Designing a minibinder against a DksA/TraR zinc finger protein

The target is a DksA/TraR C4-type zinc finger domain-containing protein from Candidatus Berkelbacteria, and the sequence used may be just one domain of it. Its binding site is mostly helical and rich in lysine and arginine, with aliphatic and aromatic side chains among the charges.

Target sequence: MEQKDLAQLEKDIKTKLGQTEKLLDKVKKFPDYGISEDDNILEIEEYNESLGLQKNLLRGRKELKRALKAIKRNRYGTCESCKTSINPERLKIYPTATLCVKCKSAQAKRKPWLQMPWRR

Starting binder, 79 residues: SPKEKKEALASRFFDRHYVALMLKIDKLQERKGLSDEESEDLFDYYMNEFAEFVMNNPELSERKLRRFMRRVMRELRAQ

The two are predicted to dock like this:
């Protein structure tokens, strides 16, 4: 991966982490957030469980922090299973991906619920 | 560049819809008794499907993205 692309991805990840932490802080402090001041918060309330939103924001924060840690350790874009490079084009679209396509396919075969009829 | 424009379109579309995807998966988790790991795998699965869709569509449009997302939501609801 080119250093320019890596630098841009790191910047984008840090921005998203900051946004995630701000939203998480609002959710934790104000469980009743039926306010219409933020389109993202408004949309979330239409599906409406503060615990579900908090859980998903915590997961997103964890993934973003893991990606930043990998960048600092010079391991970003390396498959965690087989250690080969993950396609940089895929990372530009899904920056927190941790497995290459081959290992992702193998993981899906080991997880029968990903093979359930609803996917057909 | 055209490639950069496609990536920006996909990124903006994802930012608008990723929470809705997460909440749909959360509802499926509740209905089917999925573990947190299984729900994370499902989100990751659809994120990989999204990445593949974008990569395989050099002439990506908002309409194609909405069609893709509607298919995903329909699949999740049907469970």
């Amino acid at each position: 991966m080119e250093q320019k692309d890596l630098a841009q991805l790191e910047k984008d990840i840090k921005t998203k982490l900051g946004q995630t932490e701000k939203l998480l802080d609002k959710v934790k402090k104000f469980p009743d957030y039926g306010i219409s001041e933020d389109d993202n918060i408004l949309e979330i309330e239409e599906y409406n469980e503060s615990l579900g939103l908090q859980k998903n924001l915590l997961r997103g924060r964890k993934e973003l922090k893991r990606a930043l840690k990998a960048i600092k350790r010079n391991r970003y874009g390396t498959c965690e299973s087989c250690k080969t490079s993950i396609n940089p084009e895929r990372l530009k679209i899904y920056p927190t991906a941790t497995l290459c396509v081959k290992c992702k396919s193998a993981q899906a075969k080991r997880k029968p619920w990903l093979q359930m009829p609803w996917r057909r | 560049s055209p490639k950069e424009k496609k990536e920006a379109l996909a990124s903006r579309f994802f930012d608008r819809h990723y929470v809705a995807l997460m909440l749909k998966i959360d509802k499926l988790q509740e209905r089917k008794g999925l573990s947190d790991e299984e729900s994370e795998d499902l989100f990751d699965y659809y994120m990989n499907e999204f990445a593949e869709f974008v990569m395989n569509n050099p002439e990506l449009s908002e309409r194609k993205l909405r069609r893709f997302m509607r298919r995903v939501m329909r699949e999740l609801r049907a469970q």

The binder meets this site mainly through its first two helices. All structures and binding outcomes described here are computed, and none has been measured. Each candidate carries one mutation in the binder and is compared with the incumbent, the best design up to that point.

The first candidate, Lys27Arg, ranks level with the starting design. Neither side chain holds a steady contact with the target from this position in helix 1, and the positive charge is retained. Elsewhere, binder Met22 gains a backbone hydrogen bond to target Asn56 and binder Leu23 packs against target Leu53, without a net benefit. The starting design remains the incumbent.

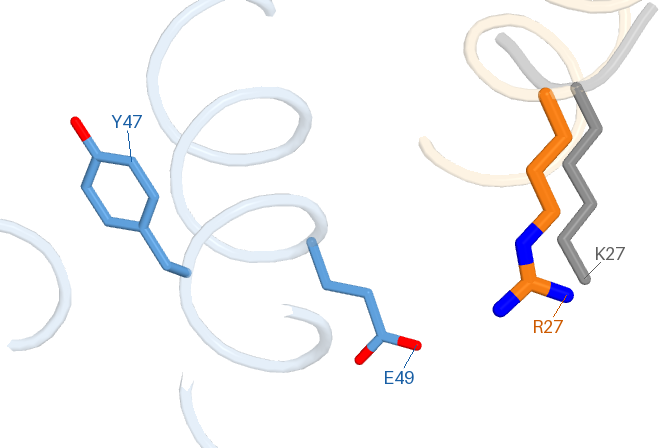
Lys27Arg with target Tyr47 and Glu49; in the close-ups the old side chain is gray, the new one orange and the target's residues blue. Dashes in these pictures mark polar contacts in a single prediction; only those that persist from model to model count as bonds in the text.

For Asp44Thr, in helix 2, the predicted effect is negative. The aspartate forms a hydrogen bond with target Tyr94 and a salt bridge with target Lys104, whereas the threonine variant cannot be placed reliably on the target. Threonine has a hydroxyl but no charge, so losing the carboxylate is a likely cause. Asp44 stays.

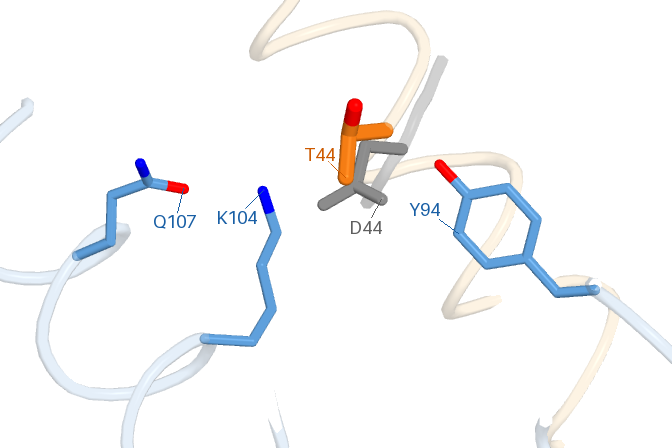
Asp44Thr with target Tyr94, Lys104 and Gln107.

Glu38Gly leaves the ranking essentially unchanged. The glutamate, in helix 2, rests against target Trp113, which glycine only grazes. Binder Lys3 gains a salt bridge to target Glu89, and binder Leu23 again meets target Leu53. Either the contact at position 38 is worth little or these gains offset its loss. The mutation is not kept.

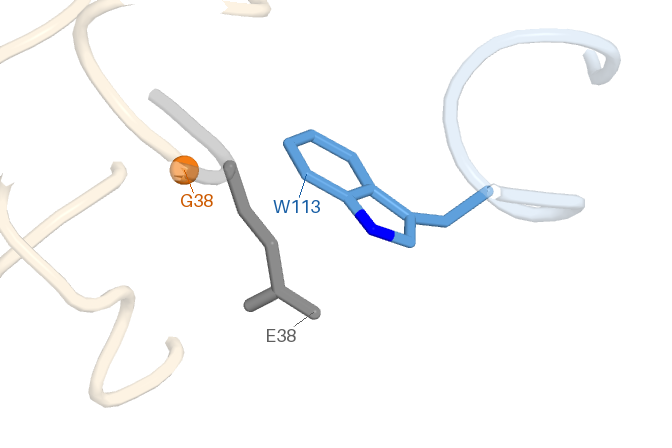
Glu38Gly with target Trp113.

Met47Ile ranks far lower than the incumbent. The methionine extends from helix 2 to lie against target Tyr94, and with isoleucine there is no dependable binding pose. Both residues are hydrophobic, which points to shape: an unbranched, flexible chain may adapt to the aromatic ring where one branched close to the backbone cannot. Met47 is retained.

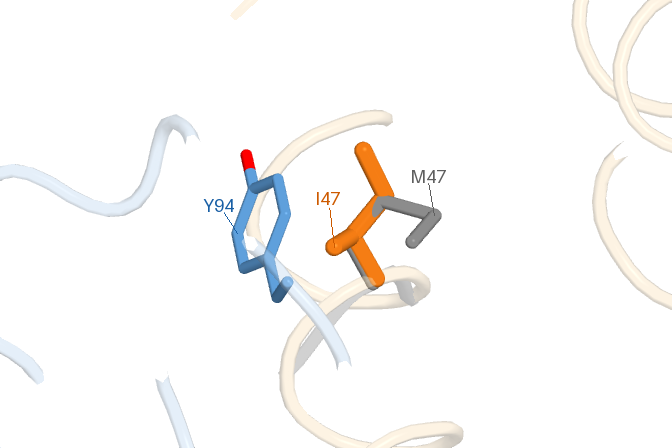
Met47Ile with target Tyr94, the variant laid onto the earlier design's pose.

The predicted effect of Met55Glu is negative. Further along helix 2, this methionine packs against target Glu89 and Arg90, and replacing it leaves the position of the binder uncertain. A glutamate could in principle pair with the arginine, but it also brings like charge toward Glu89 and removes nonpolar surface. The site probably uses the carbon stems of these charged residues for packing, and the methionine stays.

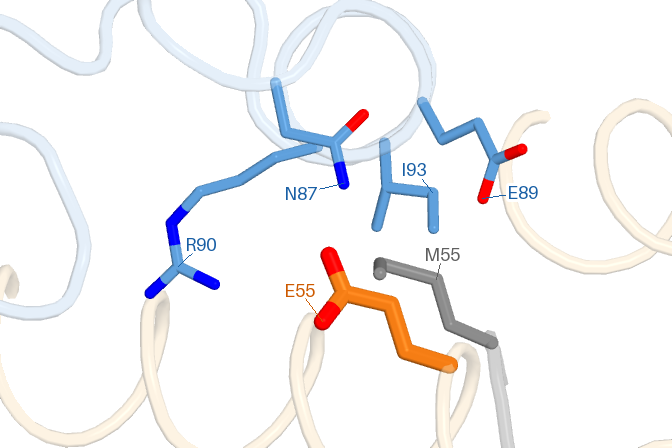
Met55Glu with target Asn87, Glu89, Arg90 and Ile93.

With Glu40Phe, the predicted effect is strongly positive. The glutamate, in helix 2, lies against target Arg59 without forming a salt bridge, and phenylalanine keeps the same partner. An aromatic ring offers a broad face to an arginine's stem and flat guanidinium group, and costs less to remove from water than a carboxylate, which may explain the gain. Binder Lys3 also forms its salt bridge to target Glu89, and binder Met22 its backbone hydrogen bond to target Asn56, though both have appeared before without improving the rank. This candidate becomes the incumbent.

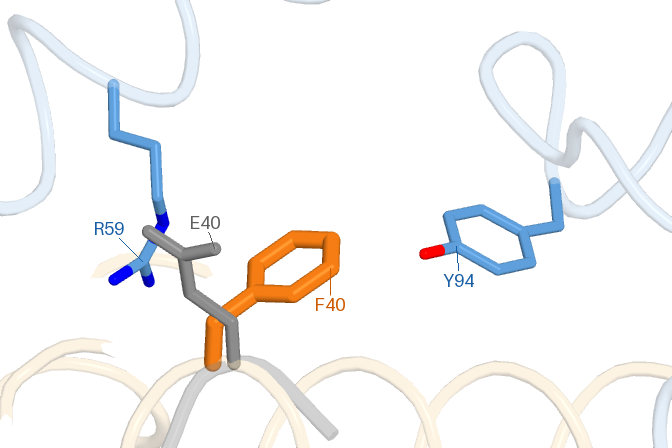
Glu40Phe with target Arg59 and Tyr94.

Gln29Tyr ranks lower than the new incumbent. The glutamine in helix 1 hydrogen-bonds to target Lys55, while tyrosine finds no lasting partner. Binder Asp26 and Asp41 gain hydrogen bonds to target Asn56 and Trp113, respectively. However, the Met22 backbone bond disappears, as does the packing of binder Asp26 on target Gly52 and of binder Leu42 on target Trp113. The ring seems to unsettle the wider fit, and Gln29 is retained.

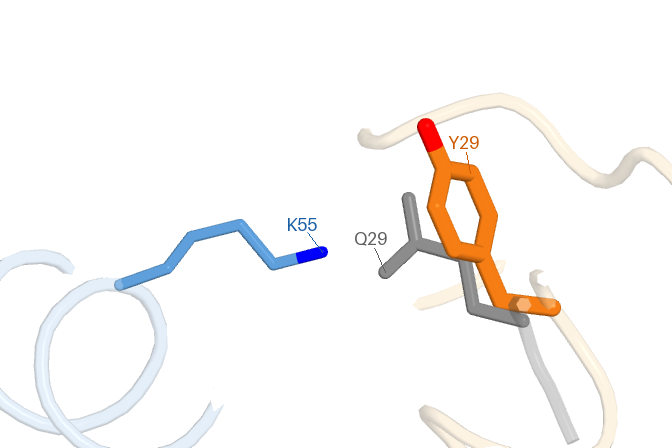
Gln29Tyr with target Lys55.

Asp36Tyr has a negative predicted effect. The mutation, in helix 2, trades a salt bridge with target Lys55 for packing against target Arg59. Binder Leu28 and Ala51 gain contacts with target Trp118 and Arg90, respectively, but binder Val19, Met22 and Asp26 lose interactions with target Leu53, Asn56 and Gly52. Placing a ring beside an arginine is evidently not enough when it costs a charge pair and part of the grip of helix 1. The aspartate stays.

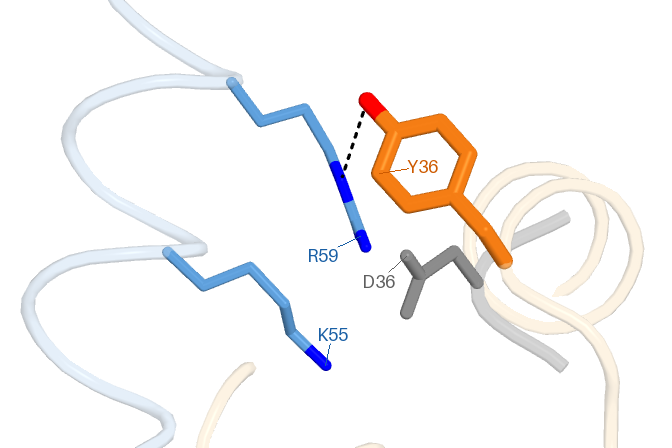
Asp36Tyr with target Lys55 and Arg59.

Leu23Lys ranks higher than the incumbent. Both side chains, projecting from helix 1, only brush target Leu53, so the contacts do not explain the result. Lysine may better suit a partly exposed position, since its stem is nonpolar while its tip favors water. The mutation is carried forward alongside Phe40.

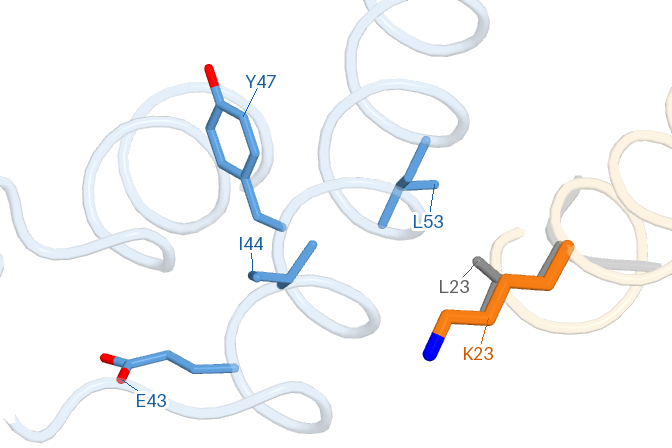
Leu23Lys with target Glu43, Ile44, Tyr47 and Leu53.

At the neighboring position, the predicted effect of Met22Leu is positive. Leucine keeps the methionine's packing against target Leu53, Asn56 and Leu57, along with the backbone hydrogen bond to Asn56. Binder Lys23 now settles against Leu53 and binder Glu37 gains a salt bridge to target Arg59, while binder Lys27 loses one to target Glu49. A more compact, less flexible side chain may seat the helix better on this leucine-rich patch. The incumbent now carries Leu22, Lys23 and Phe40.

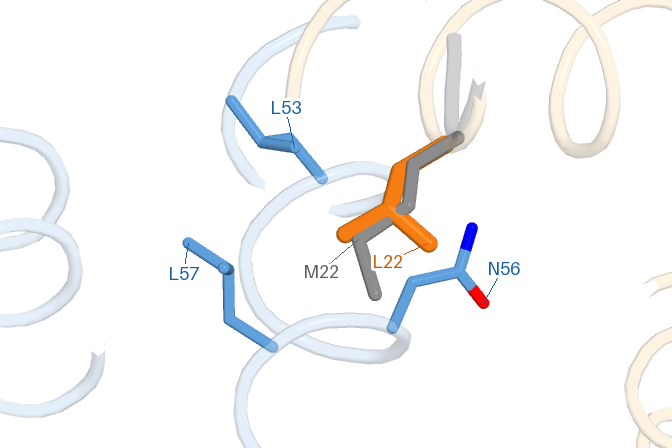
Met22Leu with target Leu53, Asn56 and Leu57.

Tyr45Lys makes no appreciable difference to the ranking. In the incumbent, this helix 2 tyrosine makes only a glancing contact with target Leu114. Lysine packs against that residue and hydrogen-bonds to its backbone, but also brings a positive charge close to target Arg119. Repulsion may cancel the added contact, and the incumbent stands.

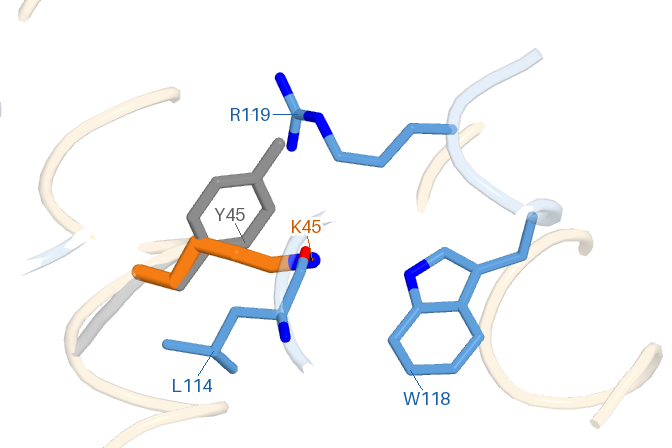
Tyr45Lys with target Leu114, Trp118 and Arg119.

The predicted effect of Glu30Gln is neutral. Neither residue engages the target consistently from this part of helix 1, so removing the negative charge breaks no stable interaction. Glu30 remains.

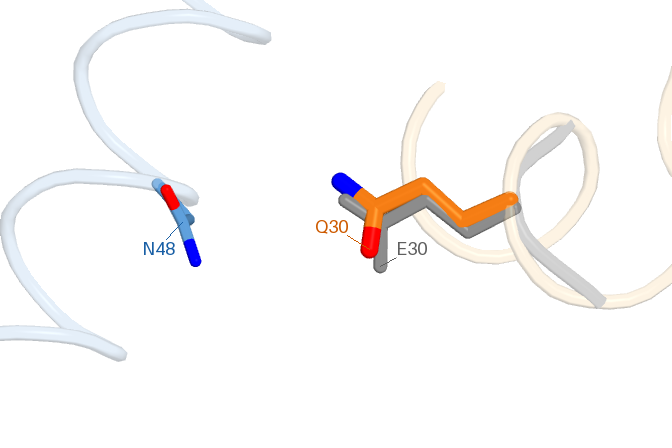
Glu30Gln with target Asn48.

Glu38Gln ranks about even with the incumbent. Glutamine lies against target Trp113 as glutamate does, and binder Leu34 gains a contact with the same ring. Taken with the glycine result, this suggests that neither charge nor side-chain length matters much at position 38. The mutation is not adopted.

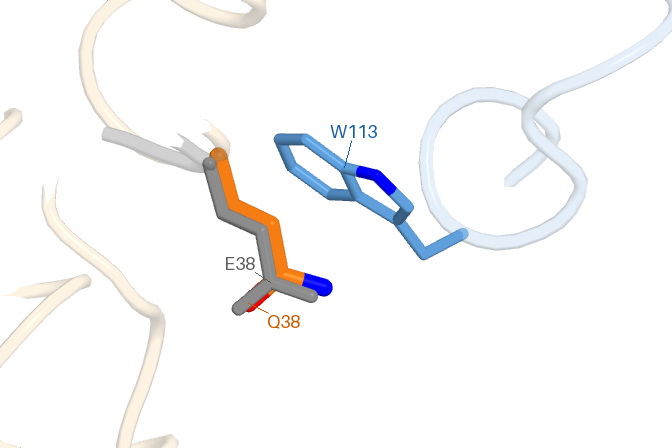
Glu38Gln with target Trp113.

With Ser11Gln, the ranking holds steady. The serine in helix 1 is barely within reach of target Lys16, whereas the longer glutamine hydrogen-bonds to the backbone of target Lys92. Binder Tyr18 also comes to rest against Lys16. A flexible polar side chain may give up about as much in hydration and freedom as it gains from such a bond. Ser11 stays.

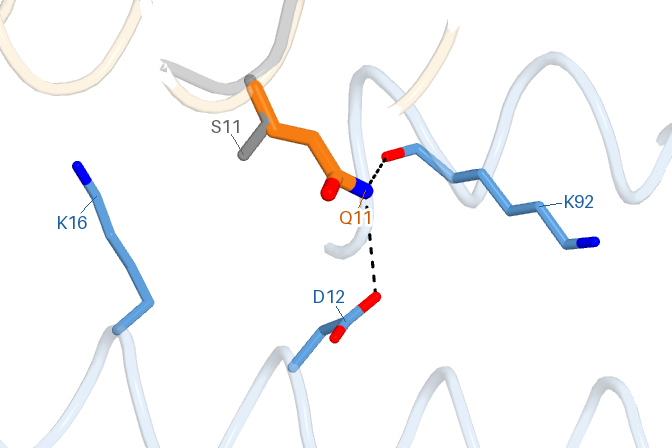
Ser11Gln with target Asp12, Lys16 and Lys92.

Asn48Ser has a neutral predicted effect. The asparagine, in helix 2, hydrogen-bonds to target Arg90 and packs against target Tyr94 and Lys104. Serine preserves the hydrogen bond but loses the packing, while binder Glu52 gains a contact with target Val101. A smaller polar group appears sufficient here, though no better, and the incumbent is unchanged.

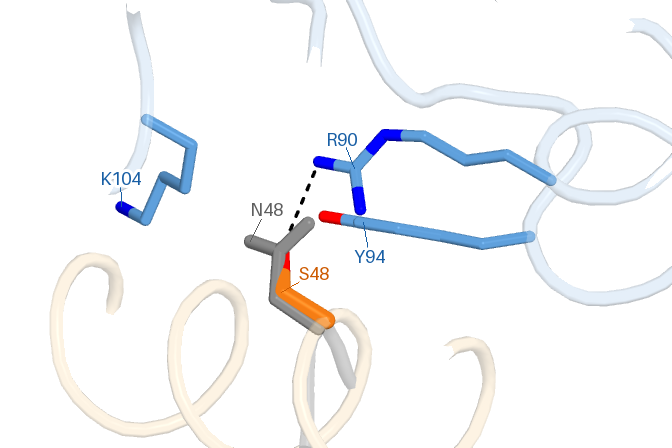
Asn48Ser with target Arg90, Tyr94 and Lys104.

For Asp44Tyr, the predicted effect is strongly negative. The aspartate both packs against and hydrogen-bonds to target Tyr94, and pairs with target Lys104; with tyrosine, no reliable pose emerges. Both replacements tried here remove the carboxylate and both rank lower, which supports a need for the charge. The bulk of the ring may add a further penalty. Asp44 is retained.

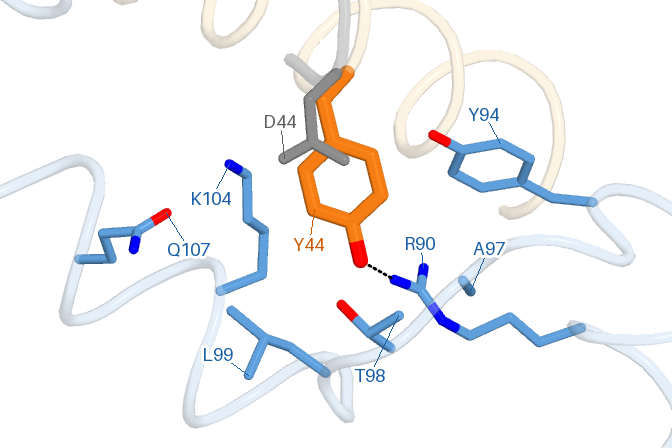
Asp44Tyr with target Arg90, Tyr94, Ala97, Thr98, Leu99, Lys104 and Gln107.

The best design overall is Met22Leu + Leu23Lys + Glu40Phe. It ranks far higher than the starting design, and its interface is predicted with confidence.

Final sequence: SPKEKKEALASRFFDRHYVALLKKIDKLQERKGLSDEESFDLFDYYMNEFAEFVMNNPELSERKLRRFMRRVMRELRAQ

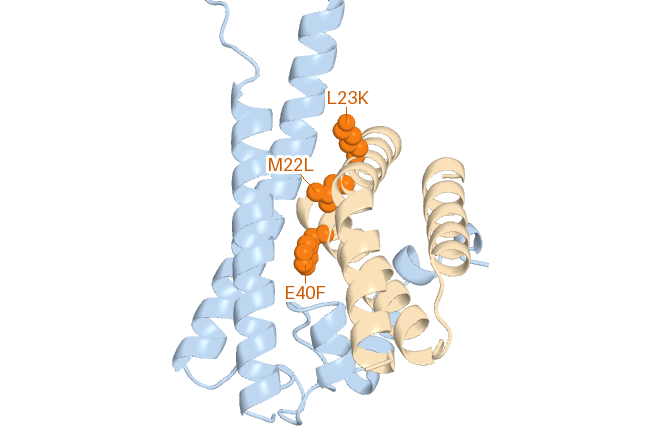
The final complex, with the target pale blue, the binder pale orange and the side chains that differ from the start shown as orange spheres.

Against this target, the predictions favor a binder that combines fitted nonpolar contacts with well-placed acidic groups. Helix 2 holds the most sensitive positions. Binder position 44 favors aspartate beside target Tyr94 and Lys104, position 47 methionine against Tyr94, and position 55 methionine against target Glu89 and Arg90. Position 40 favors phenylalanine, which in the final model lies against target Arg59 and Glu63. Binder Phe50, Ala51 and Val54 cover target Ile93, although these positions are untested.

In helix 1, the predictions favor leucine at position 22, against target Leu53, Asn56 and Leu57, with lysine beside it at 23. Binder Gln29 and Asp36, both seen as polar partners of target Lys55, are preferred to tyrosine. Positions 11, 27, 30, 38, 45 and 48 tolerate the substitutions tried without gaining from them. The changes to avoid are removing the carboxylate at 44, introducing branching near the backbone at 47, placing an acid at 55, and exchanging established hydrogen bonds or salt bridges for aromatic bulk.